Side-chain recognition between a minibinder and ribulose-phosphate 3-epimerase

The starting design is an 81-residue helical minibinder that lays its second helix across the target, ribulose-phosphate 3-epimerase, spanning the enzyme's N-terminal helix and several neighbouring loops.

Target sequence: MTYQERLERLQAVTSNAAQLSIGTLTGDMMHQGNDINILETAGVQLLHLDVMNGTVWPKISVGSGFLAGLKTNLLKDVHLLTSHCDKHVADFAAAGADIITIQIEECDDVAATLTSIREAGCIASAGIYPTTPIENLLPHLELCDVVFLLSIGPETGKTTYFDIVAERIKQLRATNPDIILAIDGAVKKDNVGELAALQPDLIVTGSAIFDGGDVAANISHMHTAIEQAS

Starting design: MVSADDLRESFGPLTPSELLKYKRRLNRALRTARAGKASPAEKYDPDDPLSPAGAIRDLYRAAYGSDDEAALERLNERFIN

This is the structural model for those sequences.
Amino acid sequence: MTYQERLERLQAVTSNAAQLSIGTLTGDMMHQGNDINILETAGVQLLHLDVMNGTVWPKISVGSGFLAGLKTNLLKDVHLLTSHCDKHVADFAAAGADIITIQIEECDDVAATLTSIREAGCIASAGIYPTTPIENLLPHLELCDVVFLLSIGPETGKTTYFDIVAERIKQLRATNPDIILAIDGAVKKDNVGELAALQPDLIVTGSAIFDGGDVAANISHMHTAIEQAS
Amino acid sequence: MVSADDLRESFGPLTPSELLKYKRRLNRALRTARAGKASPAEKYDPDDPLSPAGAIRDLYRAAYGSDDEAALERLNERFIN
């Protein structure tokens, strides 16, 4: 797919209501294809992939080889949670990423990195932790197709900052009404309805789906809560 | 919610990408107005880009490059109600 084809598809799937982007790495690591098939059958449109190498978050997850091996029609929503995230753009683009999110806190040259994502044919996305001043993002908004508004960060412990996310949605909608906004961090069955009421375009979760109970029923709960907030 | 086909019918000059962008904006404006129980003055404020009427005006300008008050009034009636 070209950059324009990817962007048009993302715009189409988000055009009626917020869409779930579901991470499967908290599911069955030995049977990821089964979890992905459940997402596809349930009408999920995006697969979320947190890429961690231990430098920002204390976890090591998966690399571009895992992404390259995926067989799915879902939009592949890649979140680079690494120091020097600019160095990984080319590999994940070549592996078939549709969206590449870089953390502005971890790039030396945010503008150059966002430009390189688009030049690689991917949707360019900037992530921002709740404790990072919004002023560090604003100069780059013209280079962003998507903004990921995080409610947590590596330094926040267990505190979640949904009030900051809500204010940032309001602020960005006022100046950039067409930008695609994602909420990421601590999304659960009991809060997803309130988060959908903030009118994001994407809502990222994994644990709400895979940490207990029936996976298909958890997805159905999340879809219903989002639809009711619409 | 407003469909892509309904918008394409009224705003034929738009590219598919432009049409999808404005569809998202208009449907979000309609949902926000319904959730907040927006008054007619709030829904029909064409100078507020976050209102349904503001979204329709911007869509019309993108397609036709003008502000035709009679056309905007008809489009507001079709898509907001």
């Amino acid at each position: 797919m070209t950059y324009q084809e990817r962007l048009e598809r993302l715009q189409a799937v988000t055009s009626n209501a917020a869409q779930l982007s579901i991470g499967t790495l908290t599911g069955d690591m030995m049977h990821q294809g089964n979890d992905i098939n459940i997402l596809e059958t349930a009408g999920v449109q995006l697969l979320h992939l947190d890429v961690m190498n231990g430098t920002v978050w204390p976890k090591i997850s998966v690399g571009s080889g895992f992404l390259a091996g995926l067989k799915t029609n879902l939009l592949k929503d890649v979140h680079l949670l690494t120091s020097h995230c600019d160095k990984h753009v080319a590999d994940f683009a070549a592996a078939g990423a549709d969206i590449i999110t870089i953390q502005i806190e971890e790039c030396d040259d945010v503008a150059a990195t966002l430009t390189s994502i688009r030049e690689a044919g991917c949707i360019a996305s900037a992530g921002i932790y709740p404790t990072t001043p919004i002023e560090n993002l604003l100069p780059h908004l013209e280079l962003c197709d998507v903004v990921f508004l995080l409610s947590i960060g590596p330094e926040t412990g267990k505190t979640t900052y949904f009030d900051i996310v809500a204010e940032r949605i309001k602020q960005l909608r006022a100046t950039n009404p067409d930008i695609i906004l994602a909420i990421d961090g601590a999304v659960k069955k009991d809060n997803v309805g309130e988060l959908a009421a903030l009118q994001p375009d994407l809502i990222v979760t994994g644990s709400a789906i895979f940490d207990g109970g029936d996976v298909a029923a958890n997805i159905s709960h999340m879809h219903t809560a989002i639809e009711q907030a619409s | 919610m407003v469909s892509a086909d309904d918008l394409r019918e009224s705003f034929g000059p738009l590219t598919p990408s432009e049409l999808l962008k404005y569809k998202r904006r208009l449907n979000r404006a309609l949902r926000t107005a319904r959730a907040g129980k927006a008054s007619p003055a709030e829904k029909y404020d064409p100078d507020d880009p976050l209102s349904p009427a503001g979204a329709i005006r911007d869509l019309y300008r993108a397609a036709y490059g003008s502000d035709d008050e009679a056309a905007l009034e008809r489009l507001n009636e079709r898509f907001i109600n």

Early in the binding helix, S17 and L20 meet target Q11. In the middle, R24, R25 and R28 form salt bridges with target D178 or D201, and farther along R31 reaches target Q199. L50, in a binder loop, rests on target R173. All structures and outcomes are computed rather than measured, with each effect inferred by comparing predicted interfaces. Every candidate is made from, and judged against, the best design so far, called the working design. Substitutions always refer to the binder.

The first candidate, L20->A/R24->F, outperforms the starting design by a wide margin in silico. R24 paired with target D201 and hydrogen-bonded to target T14 and the D178 backbone, but lay near the positive charge of target R173. F24 gives up those polar bonds, keeps the packing on target Q11, T14 and S15, and extends it to I180 and D201. The smaller A20 leaves target Q11 and A12 for E8. Aromatic packing and relief from repulsion plausibly outweigh the lost bonds, although neither substitution is tested alone. Both are carried forward.

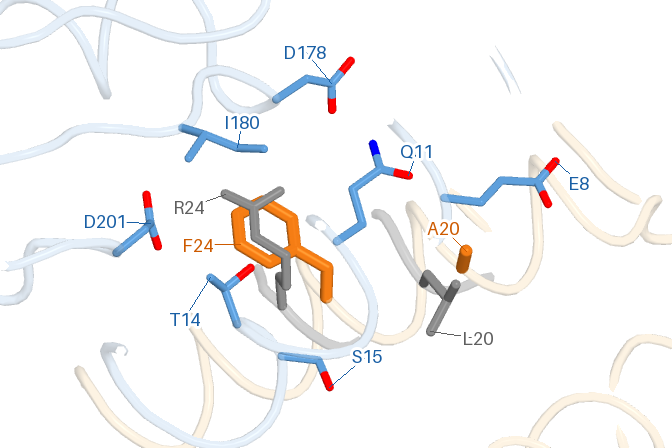
R24->F and L20->A are shown with old side chains in gray, new ones in orange, and target residues, including E8, Q11, I180 and D201, in blue. Only one of the repeated predictions is pictured each time, with dashes for its possible hydrogen bonds; only those that persist from model to model count as bonds in the text.

A20->Y/R28->Y underperforms badly in silico. R28 had tied the helix to target D201 and to the backbone of target P177 and I179, and the candidate has no reliable placement. Tyrosine probably cannot replace that charged network, and a ring at position 20 may also crowd the target helix.

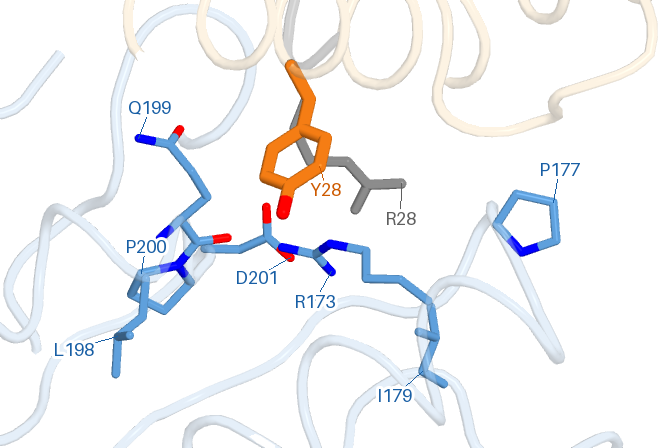
R28->Y is laid onto the earlier pose beside target R173, P177, I179 and D201.

With A20->V/F24->M/A55->V, the design again underperforms heavily in silico. M24 touches target Q11 and S15 but misses T14, I180 and D201, suggesting that a flexible chain covers this patch less well than a flat ring. V20 shifts to target Q11, and binder S17 loses its hydrogen bonds to target Q4 and E8. Position 55 has no lasting target contact in either form.

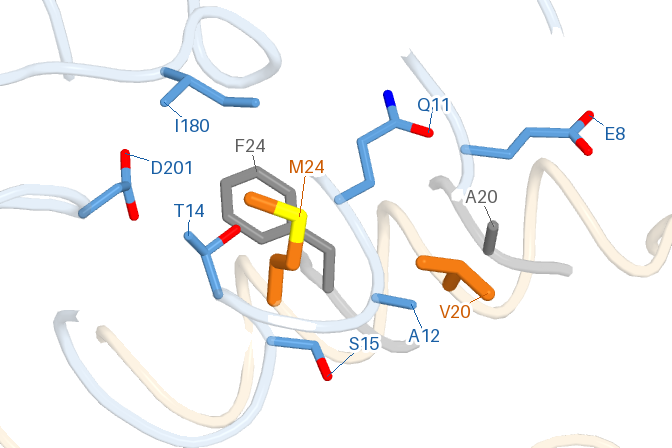
F24->M and A20->V appear with target E8, Q11, T14, S15 and I180.

The candidate Y22->F/T32->R/L50->D greatly underperforms in silico. R32 keeps threonine's contact with target Q199 but brings a positive charge close to target R173. D50 rests on that arginine, as leucine did, without forming a salt bridge, so both new charges may carry an unrepaid cost. Position 22 makes no steady contact before or after.

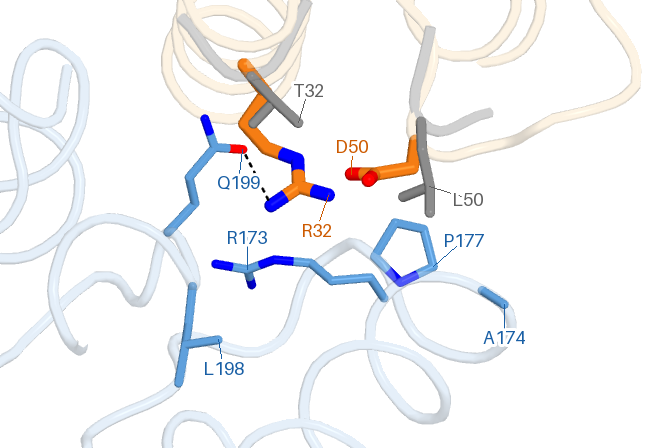
L50->D and T32->R are drawn near target R173, P177 and Q199.

T32->L/L50->A outperforms the working design in silico. L32 still lies against target Q199 and now also hydrogen-bonds to it through the binder backbone. A50 keeps the contact with target R173 while releasing P177. Nearby, binder R31 gains a salt bridge to target D201, and binder P49 meets target A174. The two uncharged replacements may let this end of the binder settle more favorably, and both join the working design.

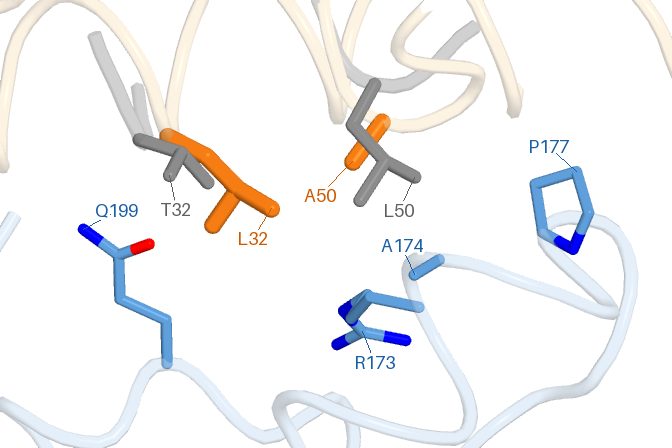
L50->A and T32->L are shown with target R173, A174, P177 and Q199.

In silico, R28->Q/L32->R underperforms by a large margin. Q28 offers target D201 a neutral hydrogen bond in place of a salt bridge and no longer bonds to the backbone of target P177 and I179. R32 again sits beside target R173. A weakened anchor and added repulsion are both plausible causes.

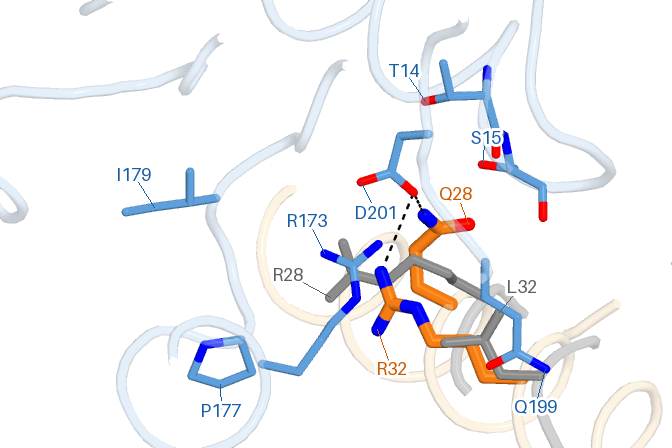
R28->Q and L32->R appear among target R173, P177, I179, Q199 and D201.

G36->T/A50->Y underperforms in silico. Y50 adds packing on target P177, but binder P49 leaves target A174 and binder R28 parts from target R173, as though the ring displaces its neighbours. G36 only grazed target Q199, and T36 finds no steady partner.

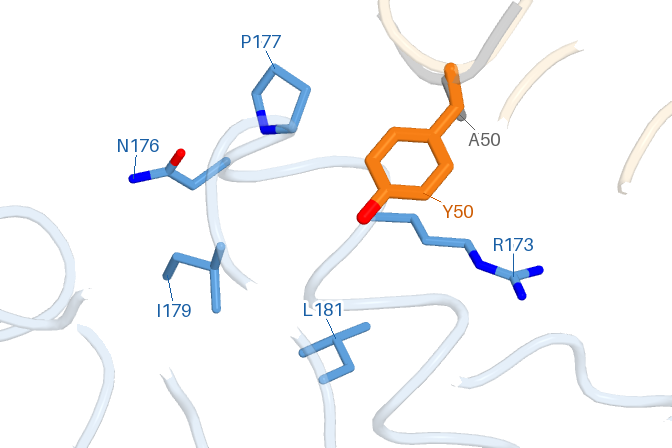
A50->Y is drawn with target R173, N176, P177 and I179.

The pair A20->E/A50->E underperforms severely in silico. The alanines had rested on target E8 and R173, respectively, and no dependable complex emerges without them. E20 may be repelled by target E8, and any attraction between E50 and target R173 is not enough to rescue the pair.

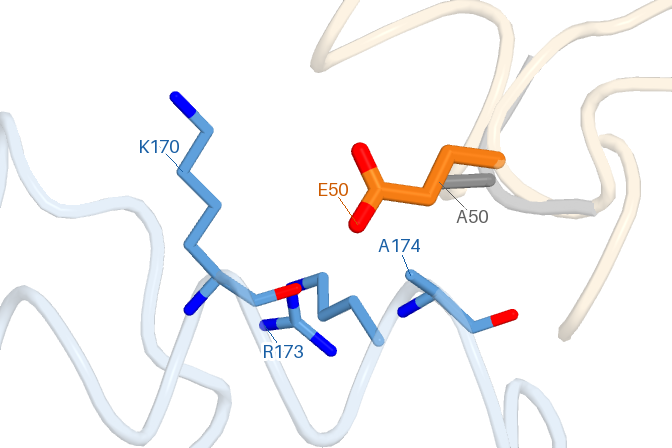
A50->E is shown beside target K170, R173 and A174.

K21->R/R28->K conserves both charges and strongly underperforms in silico. The salt bridges to target D178 and D201 survive, but K28 lacks arginine's hydrogen bond to the backbone of target I179, and its main-chain bond to target S15 is gone. Binder positions 21 and 25 also stop packing on target D178. Charge alone seems insufficient: arginine's broad guanidinium group can bridge acceptors that lysine's single amine cannot.

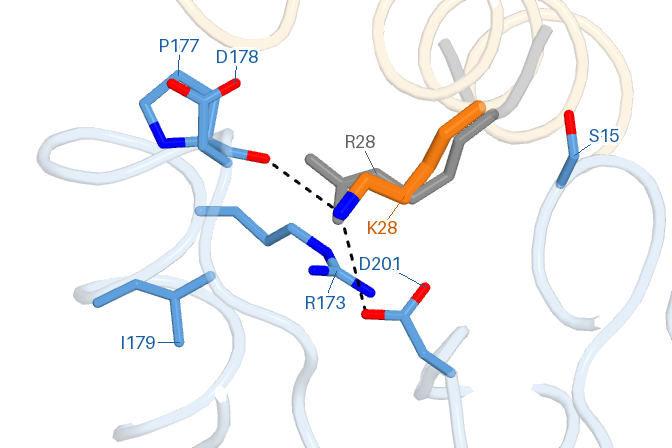
R28->K appears with target S15, P177, I179 and D201.

A large underperformance in silico follows F24->P/A50->L. The prediction no longer settles on a trustworthy arrangement. Proline removes the ring that covered target T14 and I180 and probably distorts the binding helix, while leucine restores bulk where alanine met target R173.

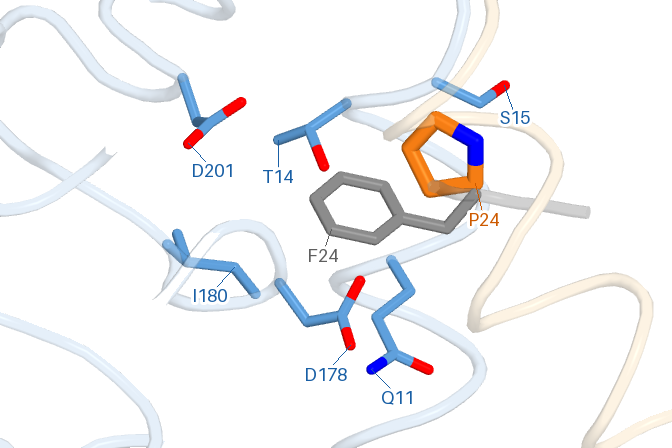
F24->P is drawn against target Q11, T14, S15 and I180.

K21->S/L32->N/A35->Y also underperforms sharply in silico. The substitutions remove a salt bridge to target D178, make the side chain on target Q199 polar, and enlarge the one beside target S230. Because the resulting placement is uncertain, contacts cannot show which matters most.

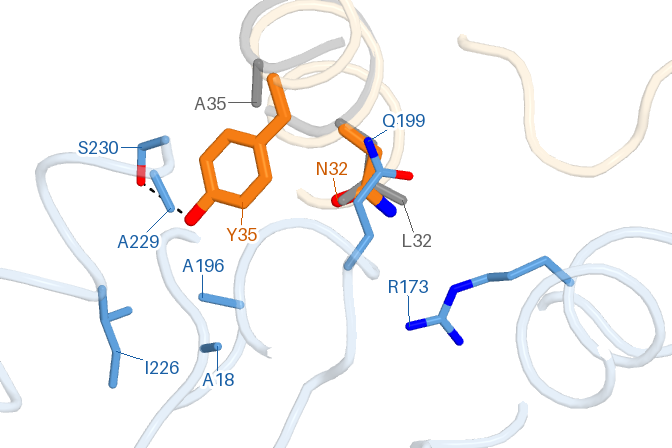
A35->Y and L32->N are shown near target Q199, A229 and S230.

R25->M/R28->I underperforms the working design by far in silico. The arginines had paired with target D178 and D201, and the model cannot dock their nonpolar replacements with confidence. These acidic loops, with their available backbone carbonyls, appear to need charged hydrogen-bond donors.

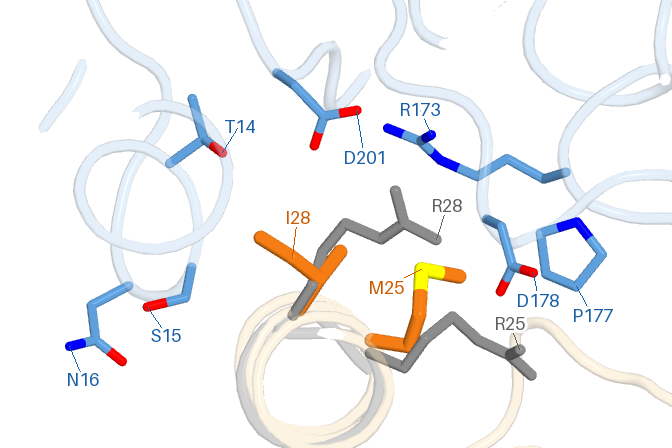
R28->I and R25->M are laid onto the earlier pose with target P177, D178 and D201.

The combination N27->F/L32->R markedly underperforms in silico, by a wide margin. N27 had only brushed target S15 and N16, while L32 lay on target Q199. No convincing pose remains, so the explanation is tentative: phenylalanine may fit poorly at that polar edge, and arginine may again be repelled by target R173.

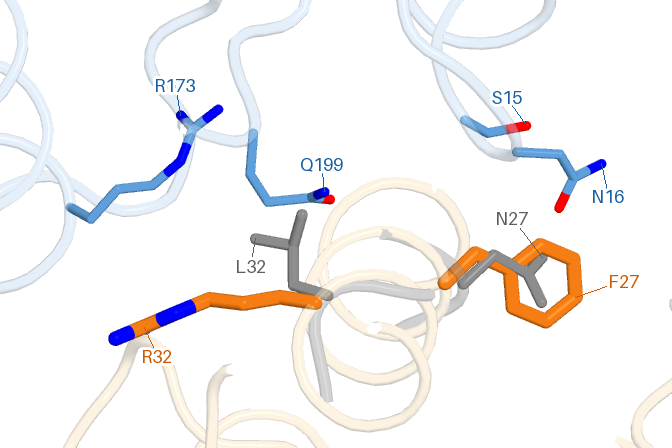
N27->F and L32->R appear with target S15, N16, R173 and Q199.

The combination P16->S/G36->L/R74->A outperforms the working design in silico. Proline scarcely reached target E8, whereas S16 hydrogen-bonds to it, and binder S17 regains its own hydrogen bond there. Neither L36 nor A74 contacts the target steadily. Serine offers the most visible explanation, but the other two could act through the binder's fold, since leucine, for example, favors a helix more than glycine does. All three are carried forward.

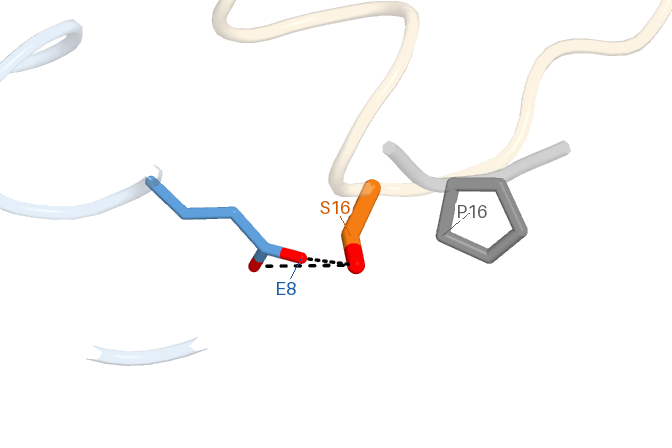
P16->S is shown beside target E8.

F24->I/R31->M greatly underperforms in silico, and the binder adopts a different pose. Branched I24 retains only a glancing contact with target S15 from the patch that phenylalanine covered. R31 had bonded to the target S15 backbone, lain on target N16 and A17, and paired with target D201, whereas M31 simply rests on target Q199. Together, the replaced residues probably help fix the position of the helix.

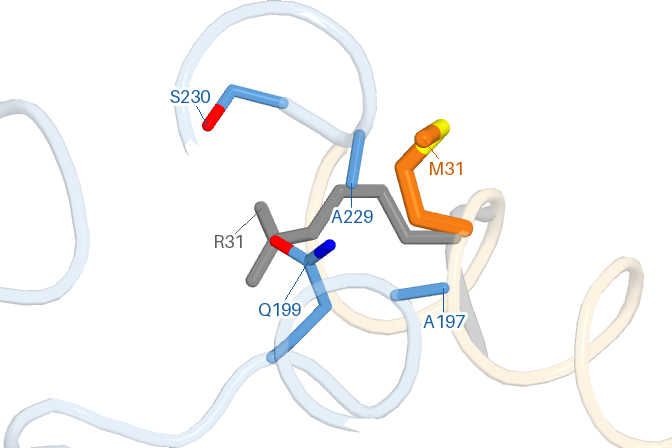
R31->M is shown with the old binder laid onto the new pose, near target A197, Q199, A229 and S230.

With M1->L/S17->N/R25->M, the design underperforms heavily in silico. L1 preserves the contact with target N16, but N17 trades serine's bonds to target E8 for one to Q4. M25 still lies on target P177 and D178 but cannot form the salt bridge, and binder F24 loses touch with target S15. New hydrogen bonds from binder K23 to target S15 and N16 apparently do not compensate.

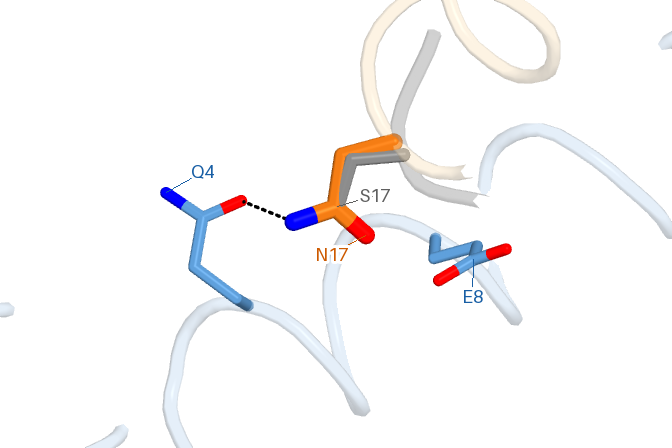
S17->N is drawn with target Q4 and E8.

The best design overall therefore carries P16->S/L20->A/R24->F/T32->L/G36->L/L50->A/R74->A. It far outperforms the starting design in silico, and its interface is predicted with confidence.

Final design: MVSADDLRESFGPLTSSELAKYKFRLNRALRLARALKASPAEKYDPDDPASPAGAIRDLYRAAYGSDDEAALEALNERFIN

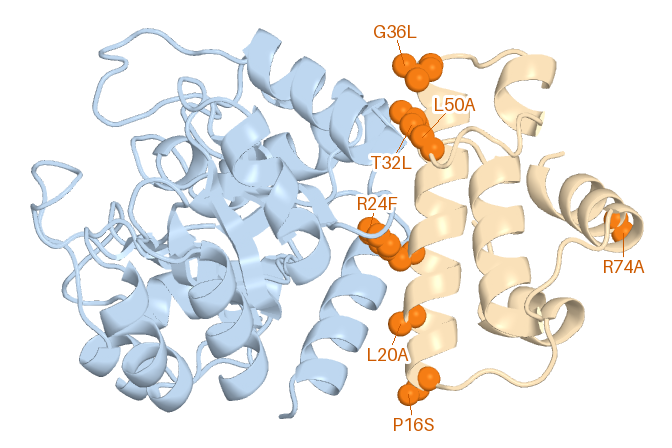
The whole final complex shows the target in pale blue and the binder in pale orange, with side chains that differ from the start as orange spheres.

Against this target, the predictions favor a helix with an aromatic centre flanked by basic side chains. Binder F24 covers the patch formed by target Q11, T14, S15 and I180. Binder K21 and R25 pair with target D178, while binder R28 and R31 pair with target D201 and also bond to the target backbone. At one end, serines at binder positions 16 and 17 and a small alanine at 20 suit target E8. At the other, leucine at binder position 32 and alanine at 50 suit target Q199 and R173.

Because the substitutions come in groups, each single-position preference remains an inference. With that caution, the predictions favor avoiding bulky or acidic side chains at binder positions 20 and 50, extra positive charge at 32 beside target R173, loss of the ring at 24, and replacement of the arginines that engage the acidic loops, even by lysine at 28.